The starting design is a 74-residue minibinder that lays two helices, joined by a loop, against a GIY-YIG domain-containing protein from Pseudomonadota. All structures and effects on binding described here are computed, with no experiment behind them.

Target sequence: MSTPLHLQSLPAAVVGFWWLYLLECKGGVFYAGITNDLARRYRAHASGNGARFTRARPPLRVVAMKPYPDRPAALRAEWAVKRLPRARKLAFFTGAI

Starting binder: DPDAGLSPEERRARRRERTVAALQAIKAEGDFMFDLVKAEAIRSGRPEGLVRAIEKQQREAREFFDRLLAKARQ

Structure prediction before any mutation:
């Protein structure tokens, strides 16, 4: 088990990367988000303390994740995924597009 | 300041050590999260193509962090 919470004061160089992730939520809805602390974000979504959208449609499971070298790159990817039709969102992560 | 009194070279070495340790921990955490996502896809009977894509994403994430680790160690 990783203990990343023991490293709450991470060096600045380490805080430069970000995860793009995709959640499958109640009703079959996909939610895309970004985070620089994947485990914390996963726990927040699982407990219902995530983004406002996911509180209205509680998450069922994480279905994809992808790391990016910095926040701007992750934001561009998040924006691209959010603009995709539902049928294409998962394919963004699975290499089909 | 844990680096008080260190020379510039010593400060750089200490920052490098902390960066490497943090990257290793984050890589391990990411890898664990991929294992969870894969296990859930299998338990939920998701298509094998999805399971293979998760494995590919995991390999790509390992490579991403290995490149960062190599850079941080220099």
């Amino acid at each position: 088990m990783s203990t990343p919470l023991h490293l709450q004061s991470l060096p600045a160089a380490v805080v430069g990367f970000w995860w793009l992730y995709l959640l499958e939520c109640k009703g079959g809805v996909f939610y895309a988000g970004i985070t620089n602390d994947l485990a914390r974000r996963y726990r927040a979504h699982a407990s219902g303390n995530g983004a406002r959208f996911t509180r209205a449609r509680p998450p069922l499971r994480v279905v994809a994740m992808k790391p990016y070298p910095d926040r701007p790159a992750a934001l561009r990817a998040e924006w691209a995924v959010k603009r995709l039709p539902r049928a294409r969102k998962l394919a963004f992560f699975t290499g089909a597009i | 300041d844990p680096d008080a009194g260190l020379s510039p070279e010593e400060r750089r070495a200490r920052r490098r050590e902390r960066t490497v340790a943090a990257l290793q921990a984050i890589k391990a955490e990411g890898d664990f999260m991929f294992d969870l996502v894969k296990a859930e896809a299998i338990r939920s009977g998701r298509p094998e193509g999805l399971v293979r894509a998760i494995e590919k994403q995991q390999r790509e994430a390992r490579e991403f962090f290995d490149r960062l680790l190599a850079k941080a160690r220099q």

On the binder's first helix, M33, F34 and V37 cover a largely hydrophobic surface formed by target W19, L38, Y42, V62 and M65. On the second, F64 and F65 lie against target F17 and P67, and Q57 hydrogen-bonds to the backbone of target M65. From the loop, binder R46 forms a salt bridge with target E24. Each variant is made from, and compared with, the best design so far, which I call the reference.

I54W, on the second helix, is predicted to weaken binding. The isoleucine only grazes target V63, and with tryptophan there the binder cannot be placed reliably. A light contact does not always mean spare room, and the indole may simply be too large for this spot. The starting design remains the reference.

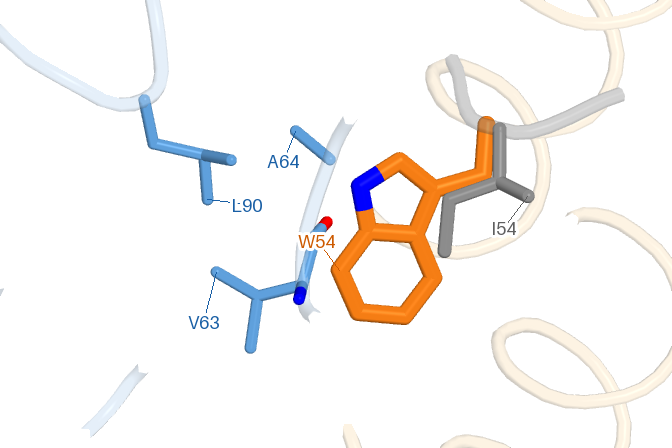
I54W beside target V63, A64 and L90, with the old side chain in gray, the new one in orange and target residues in blue. Each close-up shows one of several predicted models, with close polar atoms joined by dashes; the text goes by what most predictions agree on, which may be fewer bonds.

With E40Y, on the first helix, predicted affinity falls sharply. The glutamate makes only marginal contact with target R61, and the tyrosine variant yields no trustworthy arrangement to inspect. Trading a negative charge for a bulky ring next to an arginine could cost both electrostatic attraction and fit. The mutation is dropped.

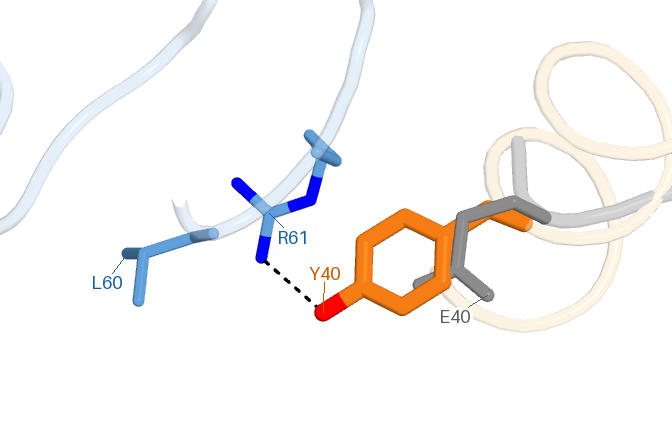
E40Y with target L60 and R61.

F65L brings a large predicted loss and is also discarded. The phenylalanine reaches from the second helix to target F17, W19 and P67, while the leucine variant's binding mode is too uncertain to assign contacts. Aromatic rings pack well against each other and against proline, so the likely problem is that leucine, though hydrophobic, lacks the size and flat face for this site.

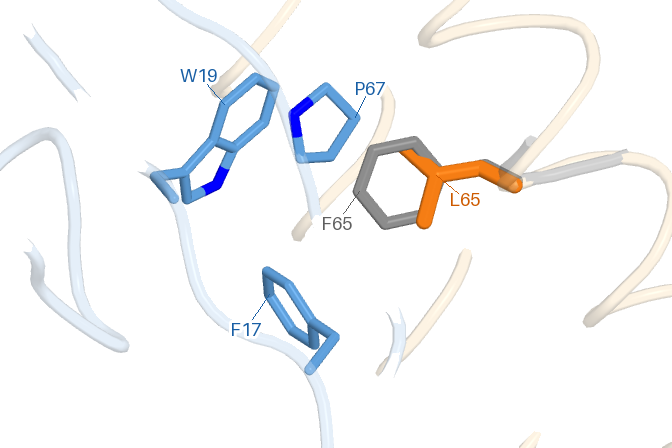
F65L, with the variant laid onto the reference's pose, next to target F17, W19 and P67.

M33I comes out far ahead in the prediction. Methionine at this first-helix position rests on target L38, Y42 and M65, and isoleucine keeps those partners while adding target A39. A compact, branched side chain has less flexibility to lose on binding and may fill this hydrophobic patch more snugly. This variant becomes the reference.

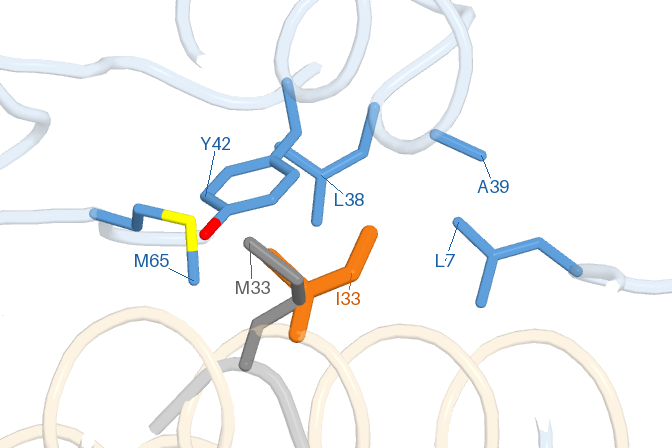
M33I among target L7, L38, A39, Y42 and M65.

Predicted affinity increases with E40D. Where glutamate only brushes target R61, aspartate forms a salt bridge with it, and binder S44, a turn further along the helix, gains a hydrogen bond to the same arginine. The charge is unchanged, so the benefit probably comes from where the shorter side chain holds its carboxylate. Together with the tyrosine result, this suggests a site suited to a small acid. D40 joins I33 in the reference.

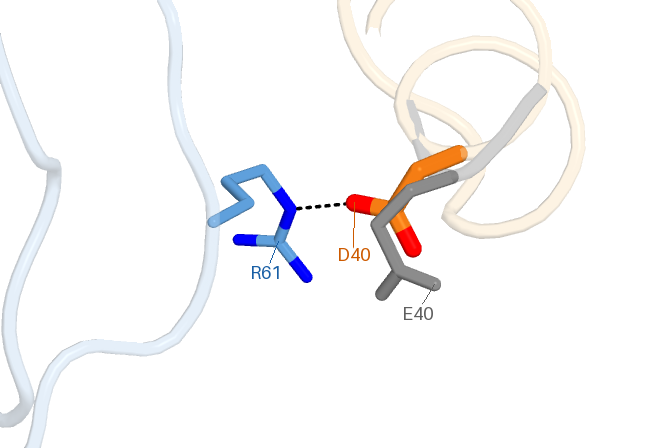
E40D and target R61.

L23I leaves predicted affinity about where it is. Leucine, on the first helix, leans on target F17, and isoleucine does the same while also reaching target V15. The extra hydrophobic contact brings no evident benefit, so the reference keeps L23.

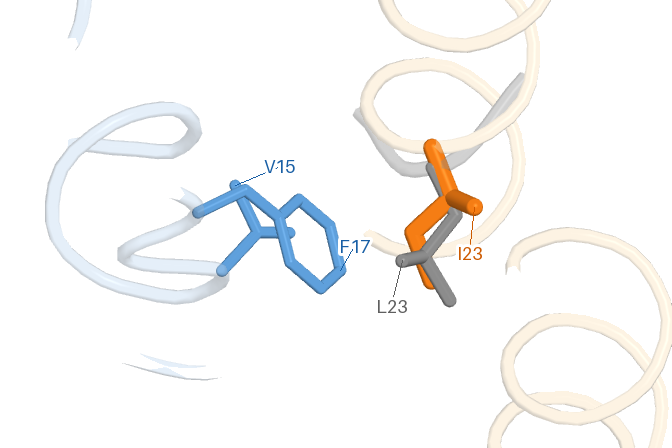
L23I alongside target V15 and F17.

L68Q, toward the end of the second helix, is predicted to strengthen binding. Both side chains lie against target F17, so the contacts do not explain the difference. Glutamine can rest its methylene groups on a ring, and its shape may be easier to accommodate here than leucine's forked tip, but that is conjecture. The reference now carries I33, D40 and Q68.

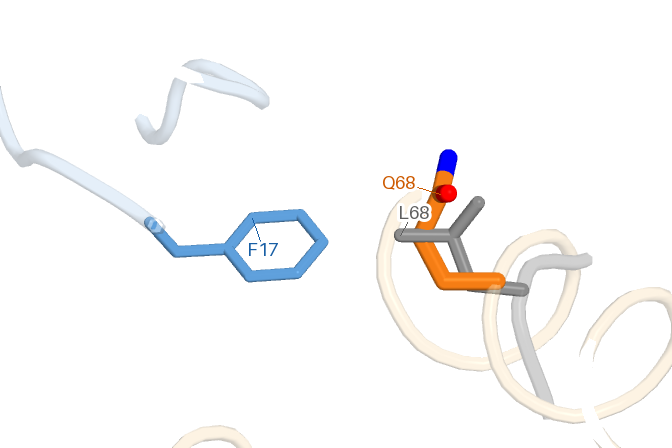
L68Q next to target F17.

The prediction is essentially unchanged by I26L. Isoleucine on the first helix contacts target F17. Leucine retains that contact and adds target A12, while binder A61 picks up target W19. The two isomers appear to cover this surface about equally well, and I26 stays.

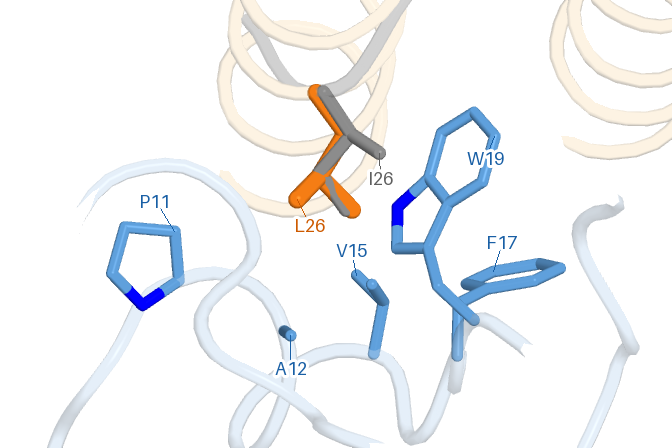
I26L with target P11, A12, V15, F17 and W19.

Q57M comes out level with the reference in the prediction. Glutamine sits against target A64 and F93 and hydrogen-bonds to the backbone of target M65, on a strand. Methionine preserves the packing without the hydrogen bond, and binder I26 loses touch with target F17. Perhaps burying a nonpolar side chain offsets the lost bond, since an amide has to shed water to form it. Q57 is retained.

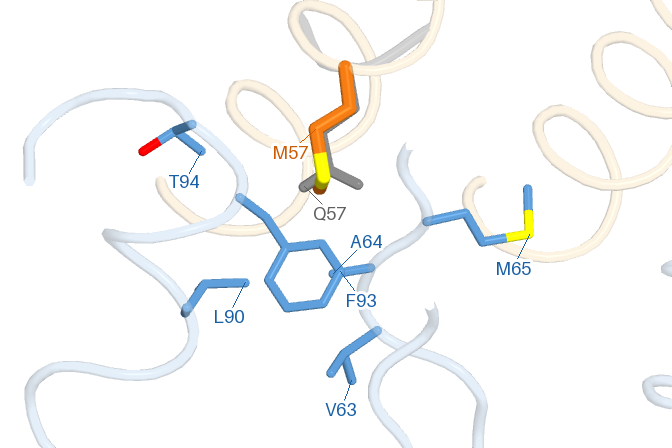
Q57M surrounded by target V63, A64, M65, L90, F93 and T94.

A22G produces neither a predicted gain nor a loss. In the current reference, this first-helix alanine only skims target L10 and V15. Glycine has similarly faint contact with target P11 and V14, and binder A61 again meets target W19. Glycine usually destabilizes a helix, but little of the interface seems to depend on this methyl group. The mutation is not carried forward.

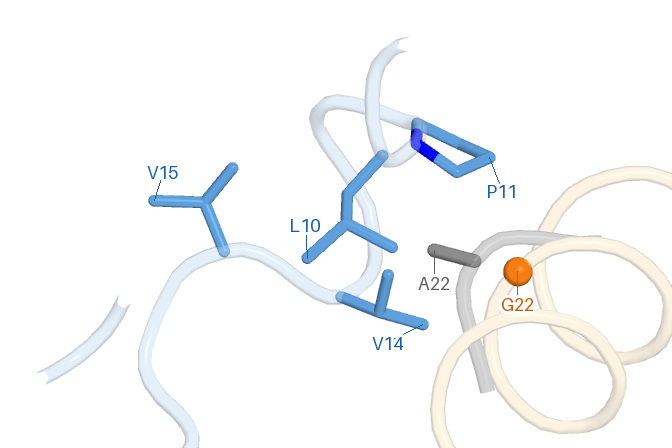
A22G near target L10, P11, V14 and V15.

With A53Y, on the second helix, predicted affinity holds steady. Alanine hardly reaches target T94, whereas tyrosine settles against target L90. Nearby, binder Q57 gains a hydrogen bond to the backbone of target V63, and binder K56 and E60 come to rest on target T94, although K56 gives up its hydrogen bond to that residue's backbone. These changes may cancel out, and the reference keeps alanine.

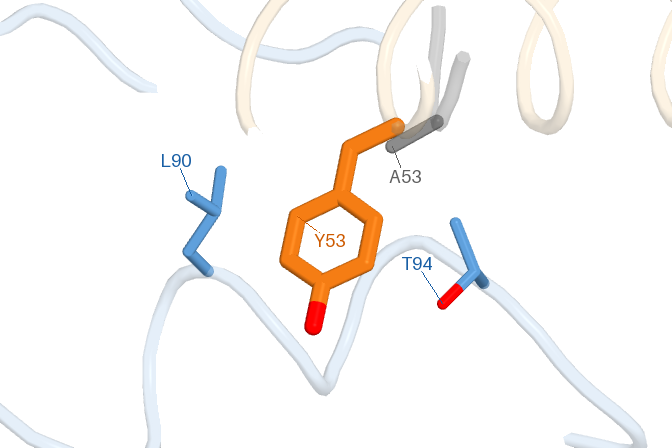
A53Y with target L90 and T94.

A25R makes no appreciable difference to predicted binding. The alanine, on the first helix, has no consistent target partner, and arginine only just reaches target L7. Binder A61 also gains contact with target W19. The long charged side chain presumably stays mostly in solvent, where it does little for the interface, and it is not adopted.

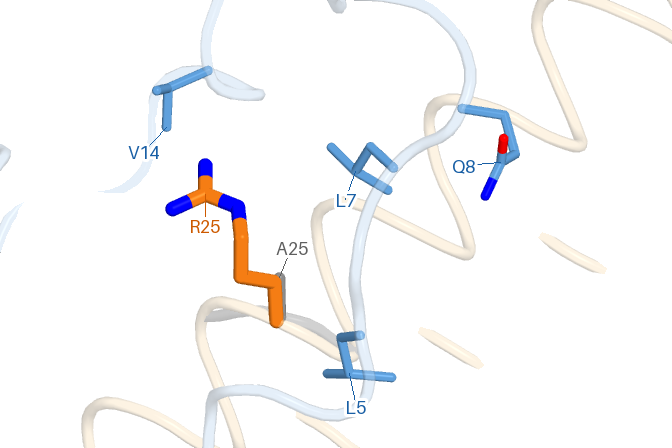
A25R near target L5, L7, Q8 and V14.

L23F is about even with the reference in predicted affinity. Phenylalanine lies against target F17 just as leucine does, and pairing the aromatic rings offers no apparent advantage. With leucine, isoleucine and phenylalanine all comparable, this position seems indifferent to the exact hydrophobic shape. L23 remains.

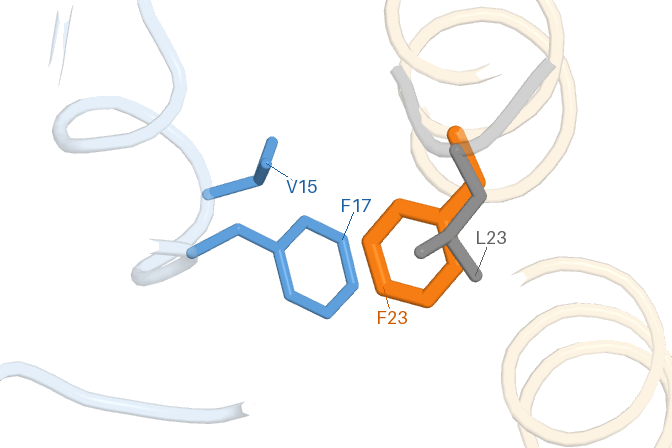
L23F beside target V15 and F17.

Reversing a charge on the first helix with E29K has little effect on predicted affinity. In the reference, the glutamate rests on target A39 and sits close to the like charge of target D37. Lysine removes that potential repulsion but finds no lasting partner, and binder I26 loses its contact with target F17. Any electrostatic relief may be offset by the lost packing, so this is no improvement and E29 stays.

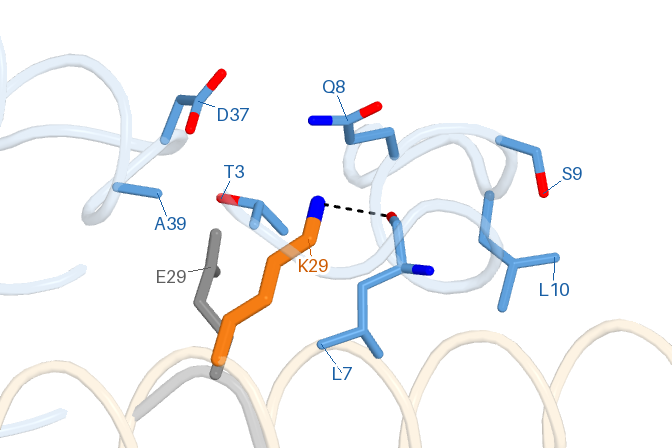
E29K with target T3, L7, Q8, S9, L10, D37 and A39.

E60Q is predicted to bind about as well as the reference. The glutamate, on the second helix, has only glancing contact with target F93 and T94. Glutamine packs against that threonine and hydrogen-bonds to its backbone, while binder K56 exchanges its own hydrogen bond there for a packing contact. This looks like one bond substituting for another, and the mutation is left out.

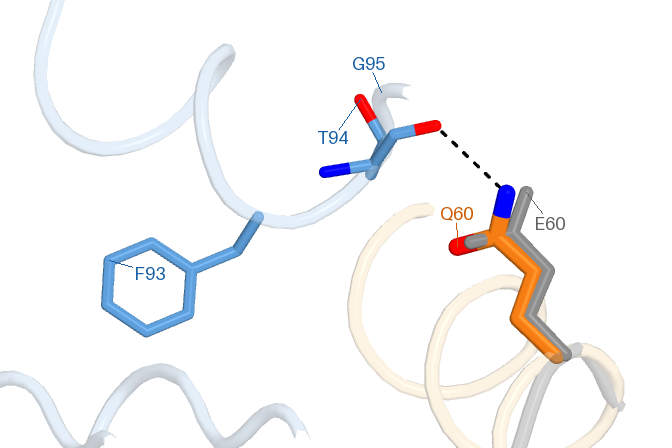
E60Q next to target F93, T94 and G95.

Predicted affinity barely moves with Q68H. Histidine takes glutamine's place against target F17 and adds no new partner. The two are polar and of similar reach, which may be why they are interchangeable here. The reference keeps Q68.

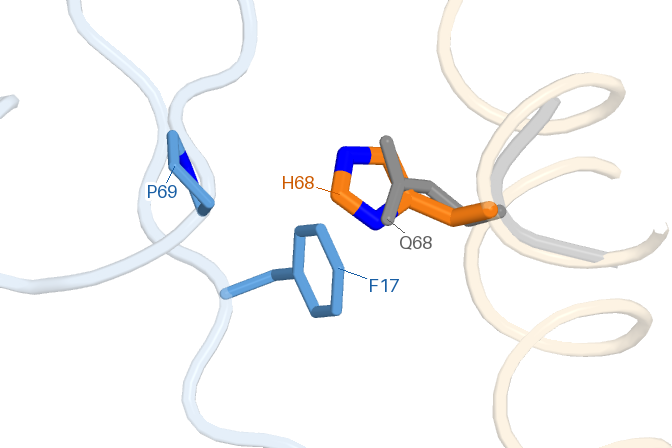
Q68H with target F17 and P69.

E29M is neutral in the prediction. Methionine keeps the glutamate's contact with target A39, adds target Q8 and removes the negative charge near target D37, while binder I26 again parts from target F17. Since acidic, basic and nonpolar residues all fare alike here, the nearby like charge is probably a minor matter. The reference is unchanged.

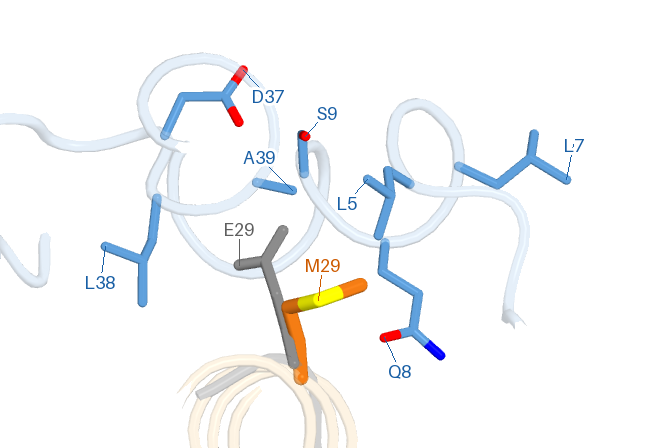
E29M among target L5, L7, Q8, S9, D37, L38 and A39.

Q68M gives much the same predicted affinity as the reference and is not kept. Methionine, like glutamine, lies against target F17. Because a nonpolar residue matches glutamine and histidine, polarity alone is unlikely to explain their advantage over leucine. Side-chain shape remains a possible reason, though the contacts cannot settle it.

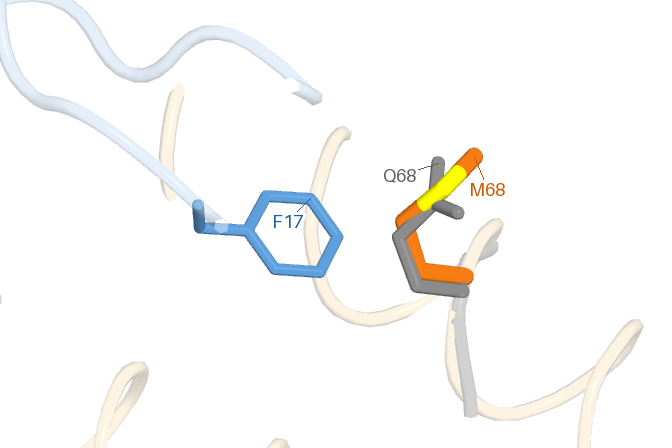
Q68M beside target F17.

The best design overall carries M33I, E40D and L68Q. It comes out far ahead of the start in the prediction, and its interface is modelled with confidence.

Final binder: DPDAGLSPEERRARRRERTVAALQAIKAEGDFIFDLVKADAIRSGRPEGLVRAIEKQQREAREFFDRQLAKARQ

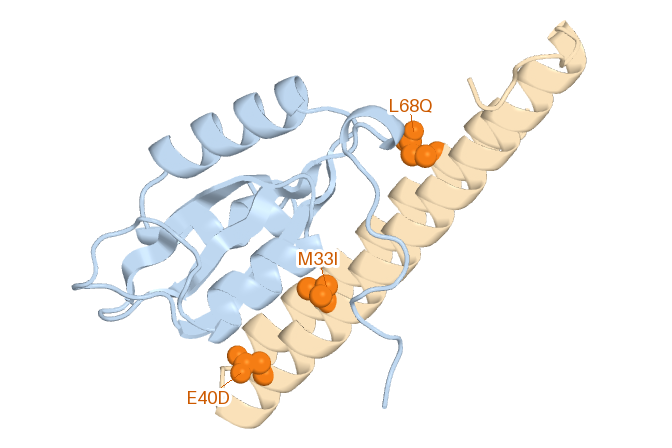
The whole final complex, with the target in pale blue, the binder in pale orange and the side chains changed by M33I, E40D and L68Q as orange spheres.

For this target, the predictions favor a hydrophobic interface shared between both helices. On the first, binder position 33 does much better with isoleucine than methionine against target L38, Y42 and M65, with binder F34, L36 and V37 extending the patch. On the second, position 65 strongly favors phenylalanine over leucine against target F17, W19 and P67, with binder F64 packing alongside. Those supporting residues are not varied here, so their role rests on modelled contacts alone.

At the polar edge, the predictions favor aspartate at binder position 40, which engages target R61 together with binder S44, near the salt bridge from binder R46 to target E24. Around target F17, binder position 68 does better with glutamine, histidine or methionine than with leucine, while positions 23 and 26 accept each hydrophobic alternative tried. The substitutions at binder positions 22, 25, 29, 53, 57 and 60 change little, even when they add contacts. What the predictions argue against is tryptophan at 54, tyrosine at 40 and giving up the aromatic ring at 65.